The target is ThiS, a small sulfur-carrier protein of thiamine biosynthesis, here from the Bacteroidota/Chlorobiota group. The binder is an antibody Fv. Every structure and every effect on binding described here comes from computation, not measurement.

Target sequence: MNIKINGEILELNEKTNLSEFVTHRLNGKEPRGIAVALNDMIIPKSKWNETILSENDNVEIVHAVQGG

Starting design: VH: EVQLQQSGPVLVKPGASVKISCKASGYTFTSSILHWVRQSNGKSLEWIGRINPGNGETSYKHNFKDKASLTVDKSSSTAYMELHSLTSEDSAVYYCARFLLGYWGQGTTLTVSS VL: QAVVTQESALTTSPGETVTLTCRSSTGAITEDDNVNWVQEKPDHLFTGLIAGTSFRLPGVPARFSGSLIGDKAALTITGAQTEDEAIYFCALATPDTIVFGGGTKLTVL

Predicted structure:
Amino acid sequence: MNIKINGEILELNEKTNLSEFVTHRLNGKEPRGIAVALNDMIIPKSKWNETILSENDNVEIVHAVQGG
Amino acid sequence: EVQLQQSGPVLVKPGASVKISCKASGYTFTSSILHWVRQSNGKSLEWIGRINPGNGETSYKHNFKDKASLTVDKSSSTAYMELHSLTSEDSAVYYCARFLLGYWGQGTTLTVSS
Amino acid sequence: QAVVTQESALTTSPGETVTLTCRSSTGAITEDDNVNWVQEKPDHLFTGLIAGTSFRLPGVPARFSGSLIGDKAALTITGAQTEDEAIYFCALATPDTIVFGGGTKLTVL
Repeated sequence: MNIKINGEILELNEKTNLSEFVTHRLNGKEPRGIAVALNDMIIPKSKWNETILSENDNVEIVHAVQGG
Repeated sequence: EVQLQQSGPVLVKPGASVKISCKASGYTFTSSILHWVRQSNGKSLEWIGRINPGNGETSYKHNFKDKASLTVDKSSSTAYMELHSLTSEDSAVYYCARFLLGYWGQGTTLTVSS
Repeated sequence: QAVVTQESALTTSPGETVTLTCRSSTGAITEDDNVNWVQEKPDHLFTGLIAGTSFRLPGVPARFSGSLIGDKAALTITGAQTEDEAIYFCALATPDTIVFGGGTKLTVL
């Protein structure tokens, strides 16, 4: 299935939730200080495991200012 | 840096139409939904609608369905809002915004004068 | 159909902690809701502060934080500065619409 991530088309071969997707995008790094919008709605981190990506979903990831 | 640069102030007569532009820079234009919002009398904010720049799909608040028409030009990274059949009640400052309401244009003042 | 309600005005002093609230007429605001906070400074300068209830946007000073307090969304300014004198709007976002509160005028004296 195809989704859009920060304006780029990405093909996913398997059912994927937001938690798995973000972990893969960050190469396993801590997802500290990011916001994830799915189809123009911010999805809180507590909901990432239950949020399944679908065909033509638009995902936008934004990094916040980090405290040290 | 993300910037949304809007067209200048407009003075028109009742019944006219106007087209306001919002030029985006500093990000991939098709990555975010663009919203349009107005502020009347320097007080209340009203959401007008949104457009997906990737495919041109629009959604409008019910009371703006016949008032506003949203379009985009991907080649110039510019969004447009056309406002129709203007009355004095449409006098306001109009804004484009992205990432929900995280980043705003500078506003376009519309004055509808009888 | 939701009405979003905010304090009309609040006064604080430099260095004080102040909390602005945002209430929905349709019920409690929960972690399932999206609440954005936006600052309006003189001459129509709008800047997003908080997205998705608690996410501080890039470039926003750390003294700004968003949270849920009871049934309301809240914007807290810890150590207010004179430059924070502004109007603050909350916006309740759904997939179909965005509803703004009336705005809180914050005075810092």

The site spans strand residues such as K4, A35, E60 and V62, the loop from N39 to P44, and K47 on a helix. Target residues carry no prefix, while H: and L: mark the antibody's heavy and light chains, each numbered sequentially. Each mutant is built on and compared with the incumbent, the best design so far.

## Four heavy-chain mutations

H:S31 rests against N6, H:G54 grazes K4, H:L100 packs against D40 and I42, and H:Y103 has no steady contact. What do H:S31N, H:G54S, H:L100R and H:Y103F do together?

The mutant comes out behind in the prediction. It has no reliable placement, so its contacts are unknown, though arginine may be a poor neighbor for hydrophobic I42.

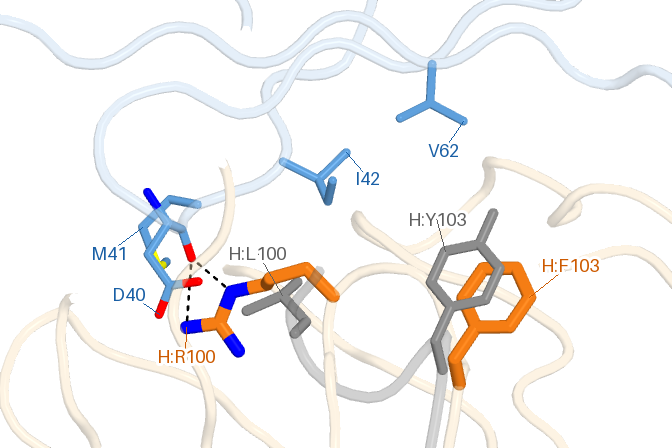
H:L100R and H:Y103F near D40, M41, I42 and V62, with old side chains gray, new ones orange and target residues blue. These views use one predicted model apiece and draw its polar contacts as dashes; the text counts only contacts that most of the models share.

## An amide for a ring

H:F99, in CDR-H3, lies against E60 and V62. How does H:F99Q fare?

Predicted affinity is about the same, and the starting design stays. Glutamine hydrogen-bonds to E60, while the packing here and that of L:N34 on I42 are lost. The gain and losses may cancel.

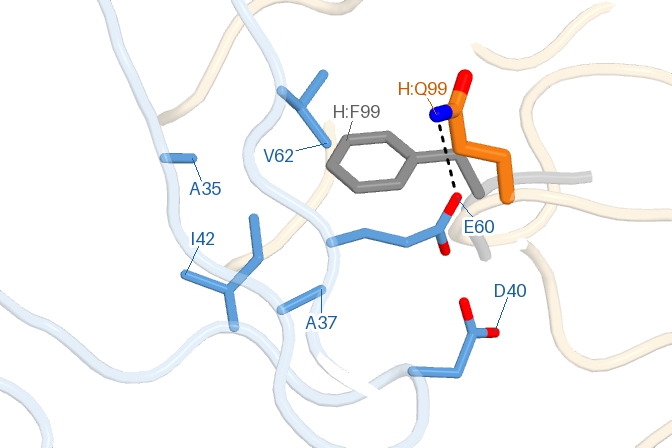
H:F99Q among A35, A37, D40, I42, E60 and V62.

## Across both chains

H:S32 hydrogen-bonds to E60, H:R50 brushes D40, L:E31 brushes P44, and L:L57 has no regular partner. What follows from H:S32N, H:R50Q, L:E31L and L:L57E?

They are expected to reduce affinity sharply. No dependable pose emerges. Disturbing the serine's bond is one possible cause among several.

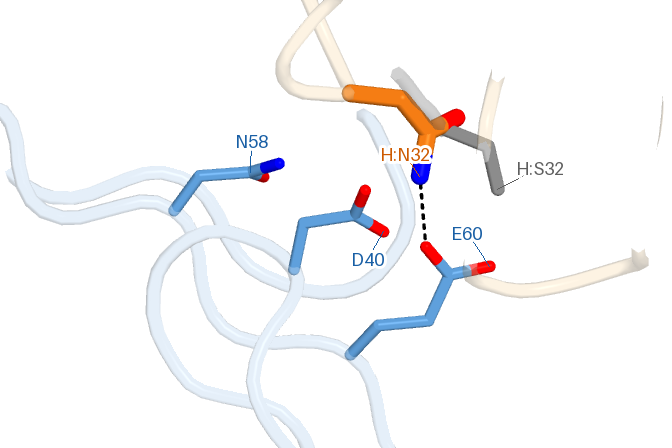
H:S32N with D40, N58 and E60.

## Larger side chains at I42

H:L100 packs against D40 and I42, and L:G52 just reaches I42. Does the site take H:L100F with L:G52K?

This pair falls far behind in the prediction, and its position on the target is uncertain. Two bulkier residues may crowd I42.

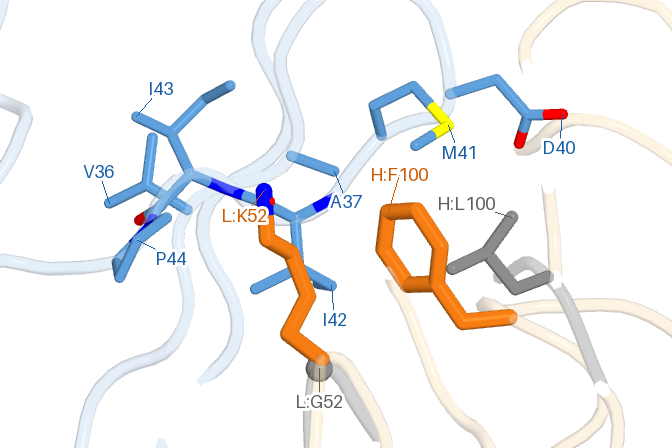
H:L100F and L:G52K, laid onto the incumbent's pose, beside V36, A37 and D40 through P44.

## Two neighbors of D40

H:I33 and H:L100 both lean on D40, the latter also on I42. What about H:I33L with H:L100N?

The prediction puts the mutant behind, with no trustworthy binding geometry. Asparagine offers I42 less nonpolar surface, but the reshaped H:33 could matter too.

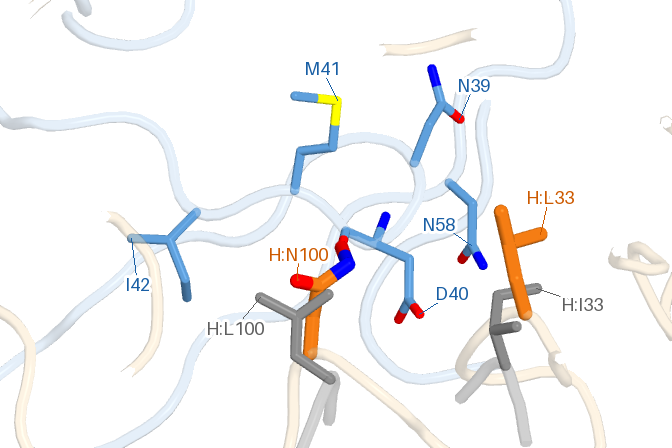
H:I33L and H:L100N around N39 through I42 and N58.

## The edge of CDR-H1

H:T28 makes only glancing contact with G7. Does H:T28I matter?

It is expected to enhance affinity and joins the incumbent. Isoleucine lightly touches N6 as well as G7. A little extra nonpolar cover may help, though such faint contacts explain little.

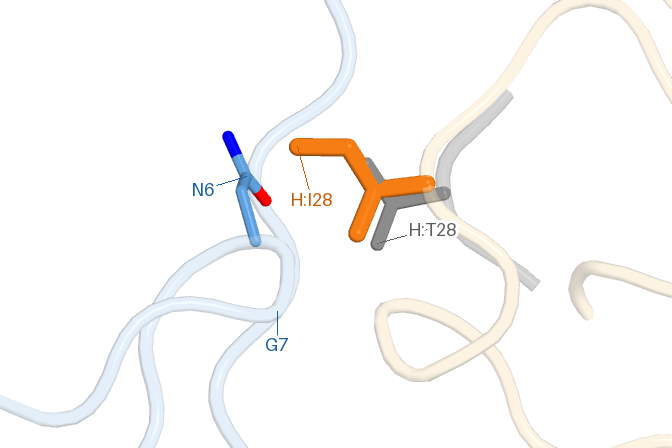
H:T28I beside N6 and G7.

## Reversing a charge

H:R98 forms a salt bridge with E60. What happens with H:R98E?

The mutant comes out behind in the prediction. Glutamate finds no steady partner, probably because a negative charge cannot replace a positive one beside an acid.

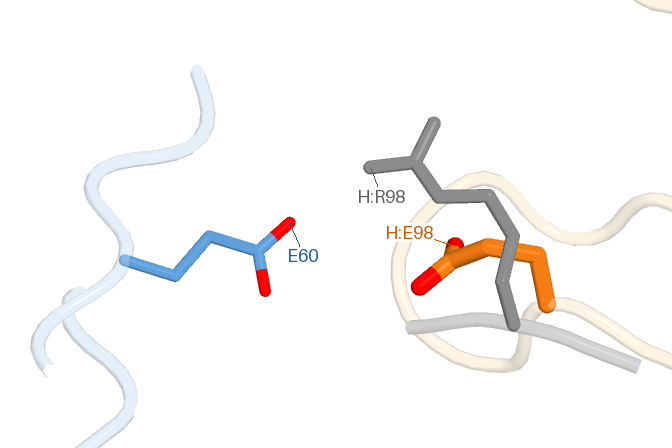
H:R98E and E60.

## Mutations in four loops

H:S32 bonds to E60, L:F55 covers A35 and V62, L:T94 skims M41, and H:R50 now has no stable contact. How do H:S32K, H:R50Y, L:F55S and L:T94G combine?

A large loss of affinity is predicted, and the complex cannot be modelled with confidence. Serine would leave the hydrophobic patch uncovered, though any of the four could contribute.

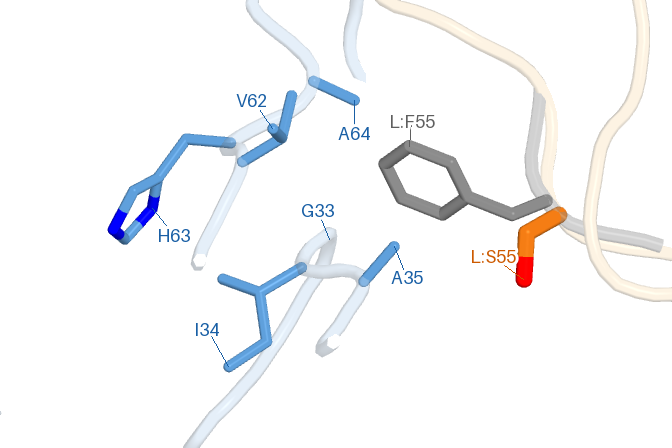
L:F55S, laid onto the incumbent's pose, near G33 through A35 and V62 through A64.

## An acid in CDR-H2

H:N52 hydrogen-bonds to K4, while L:T53 has no lasting contact. What do H:N52D and L:T53I bring?

The pair comes out ahead in the prediction, and both are carried forward. Aspartate forms a salt bridge with K4, H:I33 gains N58, and H:E57 bonds to N56, although H:R98 loses its bridge to E60. As L:I53 still lacks a partner, the new charge pair is the likelier cause.

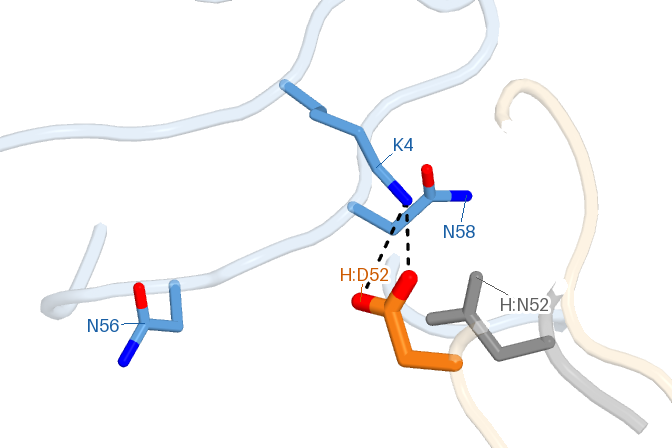
H:N52D with K4, N56 and N58.

## Two partners of K4

H:T30 hydrogen-bonds through its backbone to K4 and also bonds to the backbone of G7. H:D52 pairs with K4. What if H:T30S accompanies the reversion H:D52N?

Together they are expected to reduce affinity. Both new residues only graze the target, and the N56 bond and H:I33's packing on N58 disappear. H:R98 regains E60 and L:F55 reaches I34, apparently without making up the loss. This supports a role for the K4 contacts without separating the two mutations.

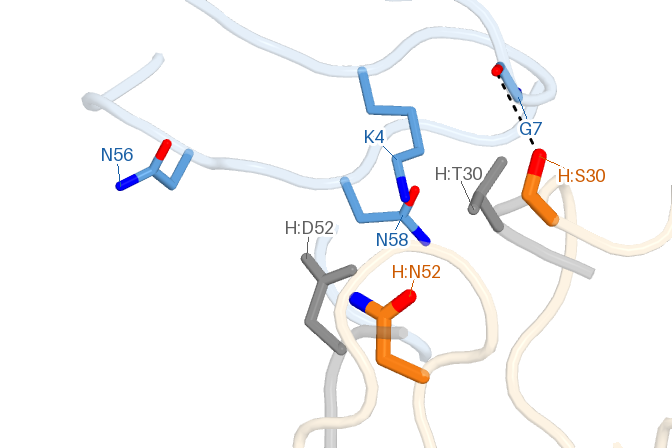
H:T30S and H:D52N near K4, G7, N56 and N58.

## Moving a glutamate

H:E57 bonds to N56. H:L100 packs along D40, M41 and I42, its backbone bonding to D40. How do H:E57M and H:L100E fare?

The prediction leaves them far behind, without a credible pose. Glutamate at H:100 would sit between acidic D40 and nonpolar I42, plausibly suiting neither.

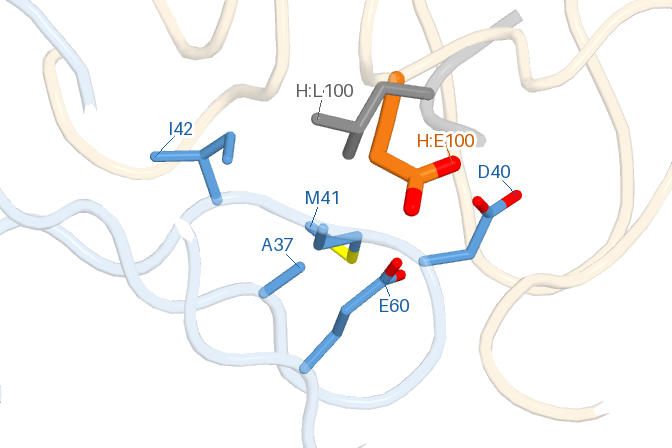
H:L100E among A37, D40, M41, I42 and E60.

## CDR-L3 and M41

L:P95 packs against M41, which L:A93 hardly reaches. Do L:A93V and L:P95L change anything?

The mutant comes out level in the prediction, and neither mutation is kept. Both new side chains press on M41, so more hydrophobic contact here seems to add little.

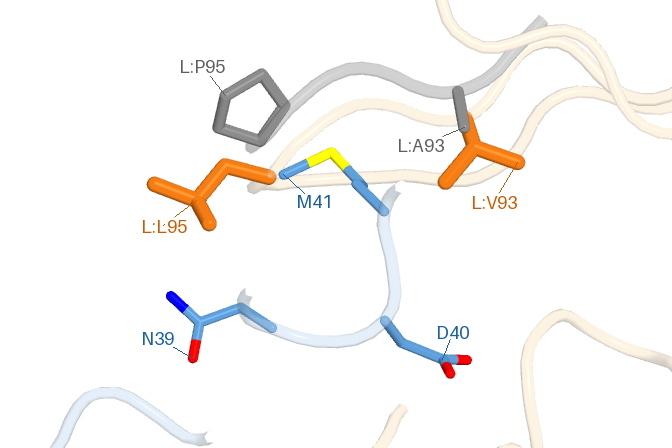
L:A93V and L:P95L beside N39, D40 and M41.

## Facing the helix and the tail

L:D32 lies against K47 in a salt bridge, and L:P58 rests on V65. What comes of L:D32E with L:P58L?

Expected affinity hardly moves, so the incumbent stands. Glutamate keeps the bridge, while leucine only skims H63. The pose shifts: L:S54 bonds to Q66 and G67 and H:L101 meets V62, but CDR-H1 loses contacts with K4, N39 and N58. These changes may offset each other.

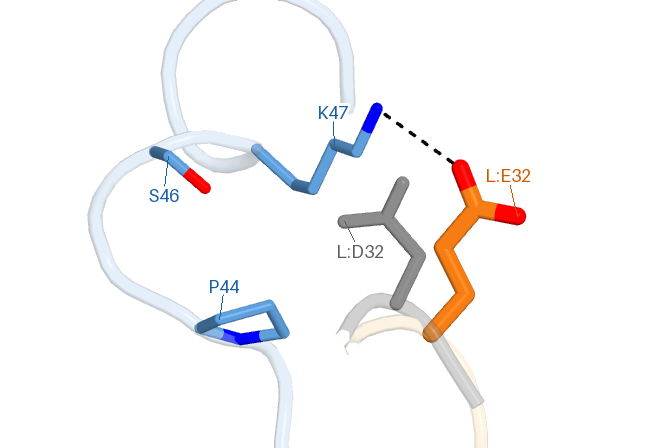
L:D32E with P44, S46 and K47.

## A tyrosine in CDR-L2

L:R56 brushes V65 and G67 in the target's tail. What does L:R56Y do?

It is expected to reduce affinity greatly. Tyrosine packs against Q66 and H:R98 regains E60, but H:S31 loses its backbone bond to N58, and H:I33 loses N39 and N58. The ring may tilt the antibody away from these distant contacts.

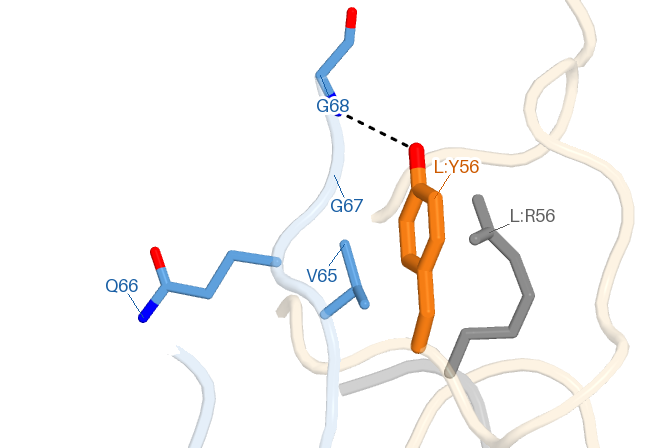
L:R56Y beside V65, Q66, G67 and G68.

## Four smaller side chains

H:E57 bonds to N56, H:F99 lies against E60 and V62, and neither L:D33 nor L:I98 has a steady contact. How do H:E57A, H:F99Q, L:D33S and L:I98T perform?

This mutant comes out ahead in the prediction, and all four enter the incumbent. Glutamine now bonds to E60 while retaining the packing on E60 and V62; the other three have no firm contacts. H:R98 recovers E60, H:L100 trades M41 for A37, L:A51 meets I42, and H:I33 leaves N39.

H:F99Q alone was neutral earlier, so it cannot simply take the credit. Removing two acids may also help against an acidic target.

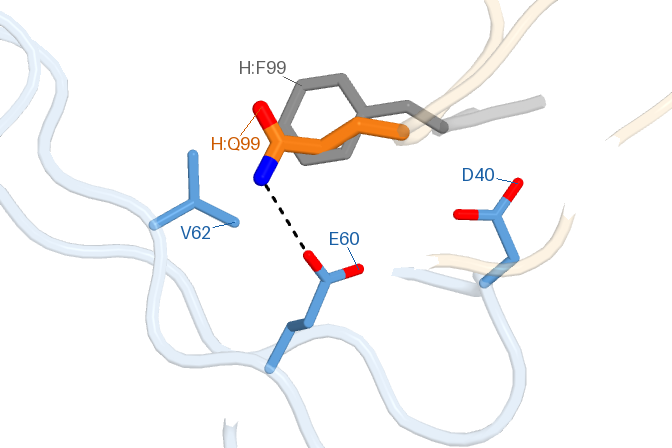
H:F99Q with D40, E60 and V62.

## CDR-H3 and the framework

H:R98 bridges to E60, and the framework residue L:A51 packs against I42. What is the effect of H:R98I with L:A51S?

Predicted affinity drops steeply. Isoleucine has no steady partner and serine scarcely touches I42. H:Q99 loses its E60 bond and V62 packing, and H:I33 loses N58, though H:R50 gains a bridge to D40. As with H:R98E, removing the positive charge near E60 probably costs something.

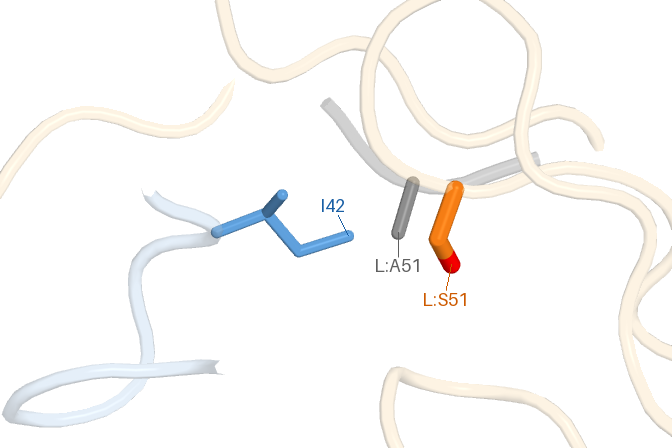
L:A51S beside I42.

## Leucines and alanines

H:Q99 engages E60 and V62, while H:N55, H:L101 and L:A93 lightly touch N56, D40 and M41, respectively. What do H:N55L, H:Q99A, H:L101A and L:A93L achieve?

The mutant lands far behind in the prediction. H:L55 packs on K4, I9 and N56, and L:L93 on M41. However, H:A99 only grazes D40, H:A101 loses contact, H:L100 loses its backbone bond, and L:P58 leaves V62. New packing at the edges seems unable to repay losses at the center.

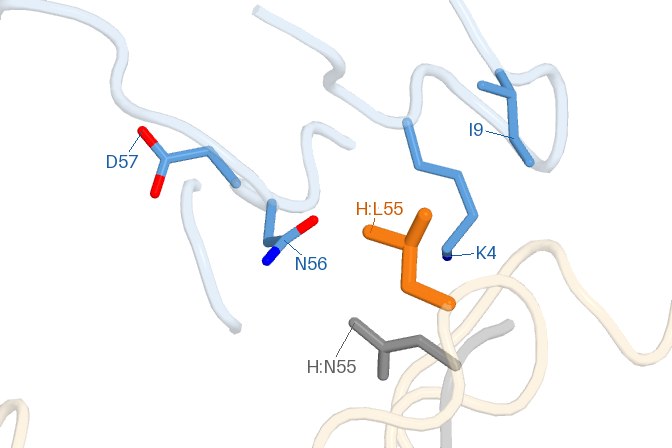
H:N55L among K4, I9, N56 and D57.

## Adjacent leucines

H:L100 packs against A37, D40 and I42, its backbone bonding to D40, while H:L101 brushes D40. How about H:L100Y with H:L101I?

The pair is expected to reduce affinity. Tyrosine keeps the packing, adds V62 and bonds to E60, while isoleucine makes no steady contact. Gone are the backbone bond to D40 and the links from H:R98 to E60, H:T30 to G7 and H:I33 to N58. The larger ring may displace more than it adds.

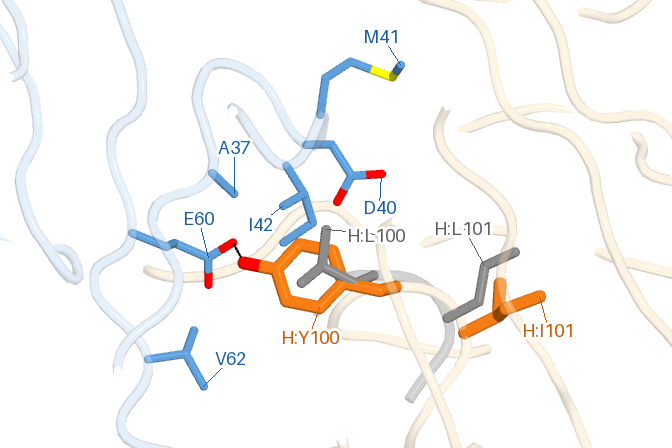
H:L100Y and H:L101I near A37, D40, M41, I42, E60 and V62.

## What the predictions favor

The best design carries H:T28I, H:N52D, H:E57A, H:F99Q, L:D33S, L:T53I and L:I98T. It comes out far ahead of the start in the prediction, with moderate confidence in its modelled interface.

Its sequence: VH: EVQLQQSGPVLVKPGASVKISCKASGYIFTSSILHWVRQSNGKSLEWIGRIDPGNGATSYKHNFKDKASLTVDKSSSTAYMELHSLTSEDSAVYYCARQLLGYWGQGTTLTVSS VL: QAVVTQESALTTSPGETVTLTCRSSTGAITEDSNVNWVQEKPDHLFTGLIAGISFRLPGVPARFSGSLIGDKAALTITGAQTEDEAIYFCALATPDTTVFGGGTKLTVL

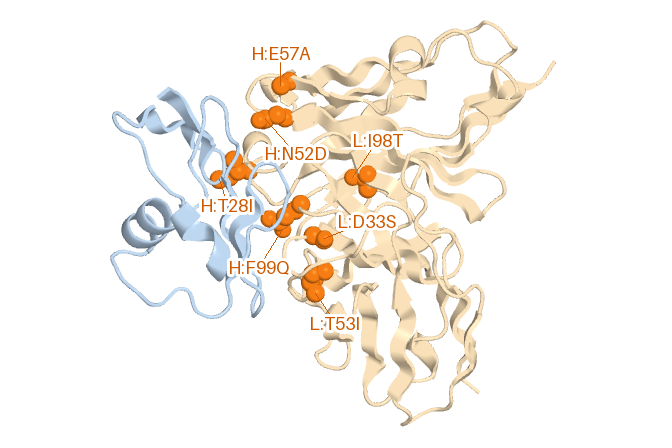
The whole complex, with the target pale blue, the binder pale orange and side chains that differ from the start as orange spheres.

The predictions favor complementary charges: aspartate at H:52 for K4, an acid at L:32 for K47, and arginine at H:98 for E60, although one improved mutant lacked that last bridge. Hydrogen bonds from H:S32 and H:Q99 also hold E60, while H:H35 holds D40 and H:T30 holds K4 and G7. Isoleucine is favored over threonine at H:28.

The nonpolar surface is met by H:L100 on A37 and I42, L:A51 and L:N34 on I42, L:P95 on M41, and L:F55 over I34, A35, V62 and A64. Every mutant that replaced H:L100 fell behind in the prediction, though each carried other mutations.

The results argue against removing the charge at H:98, placing tyrosine at L:56, or expecting much from extra bulk at M41. New contacts appear most useful when they leave the existing network around D40, N58 and E60 largely in place.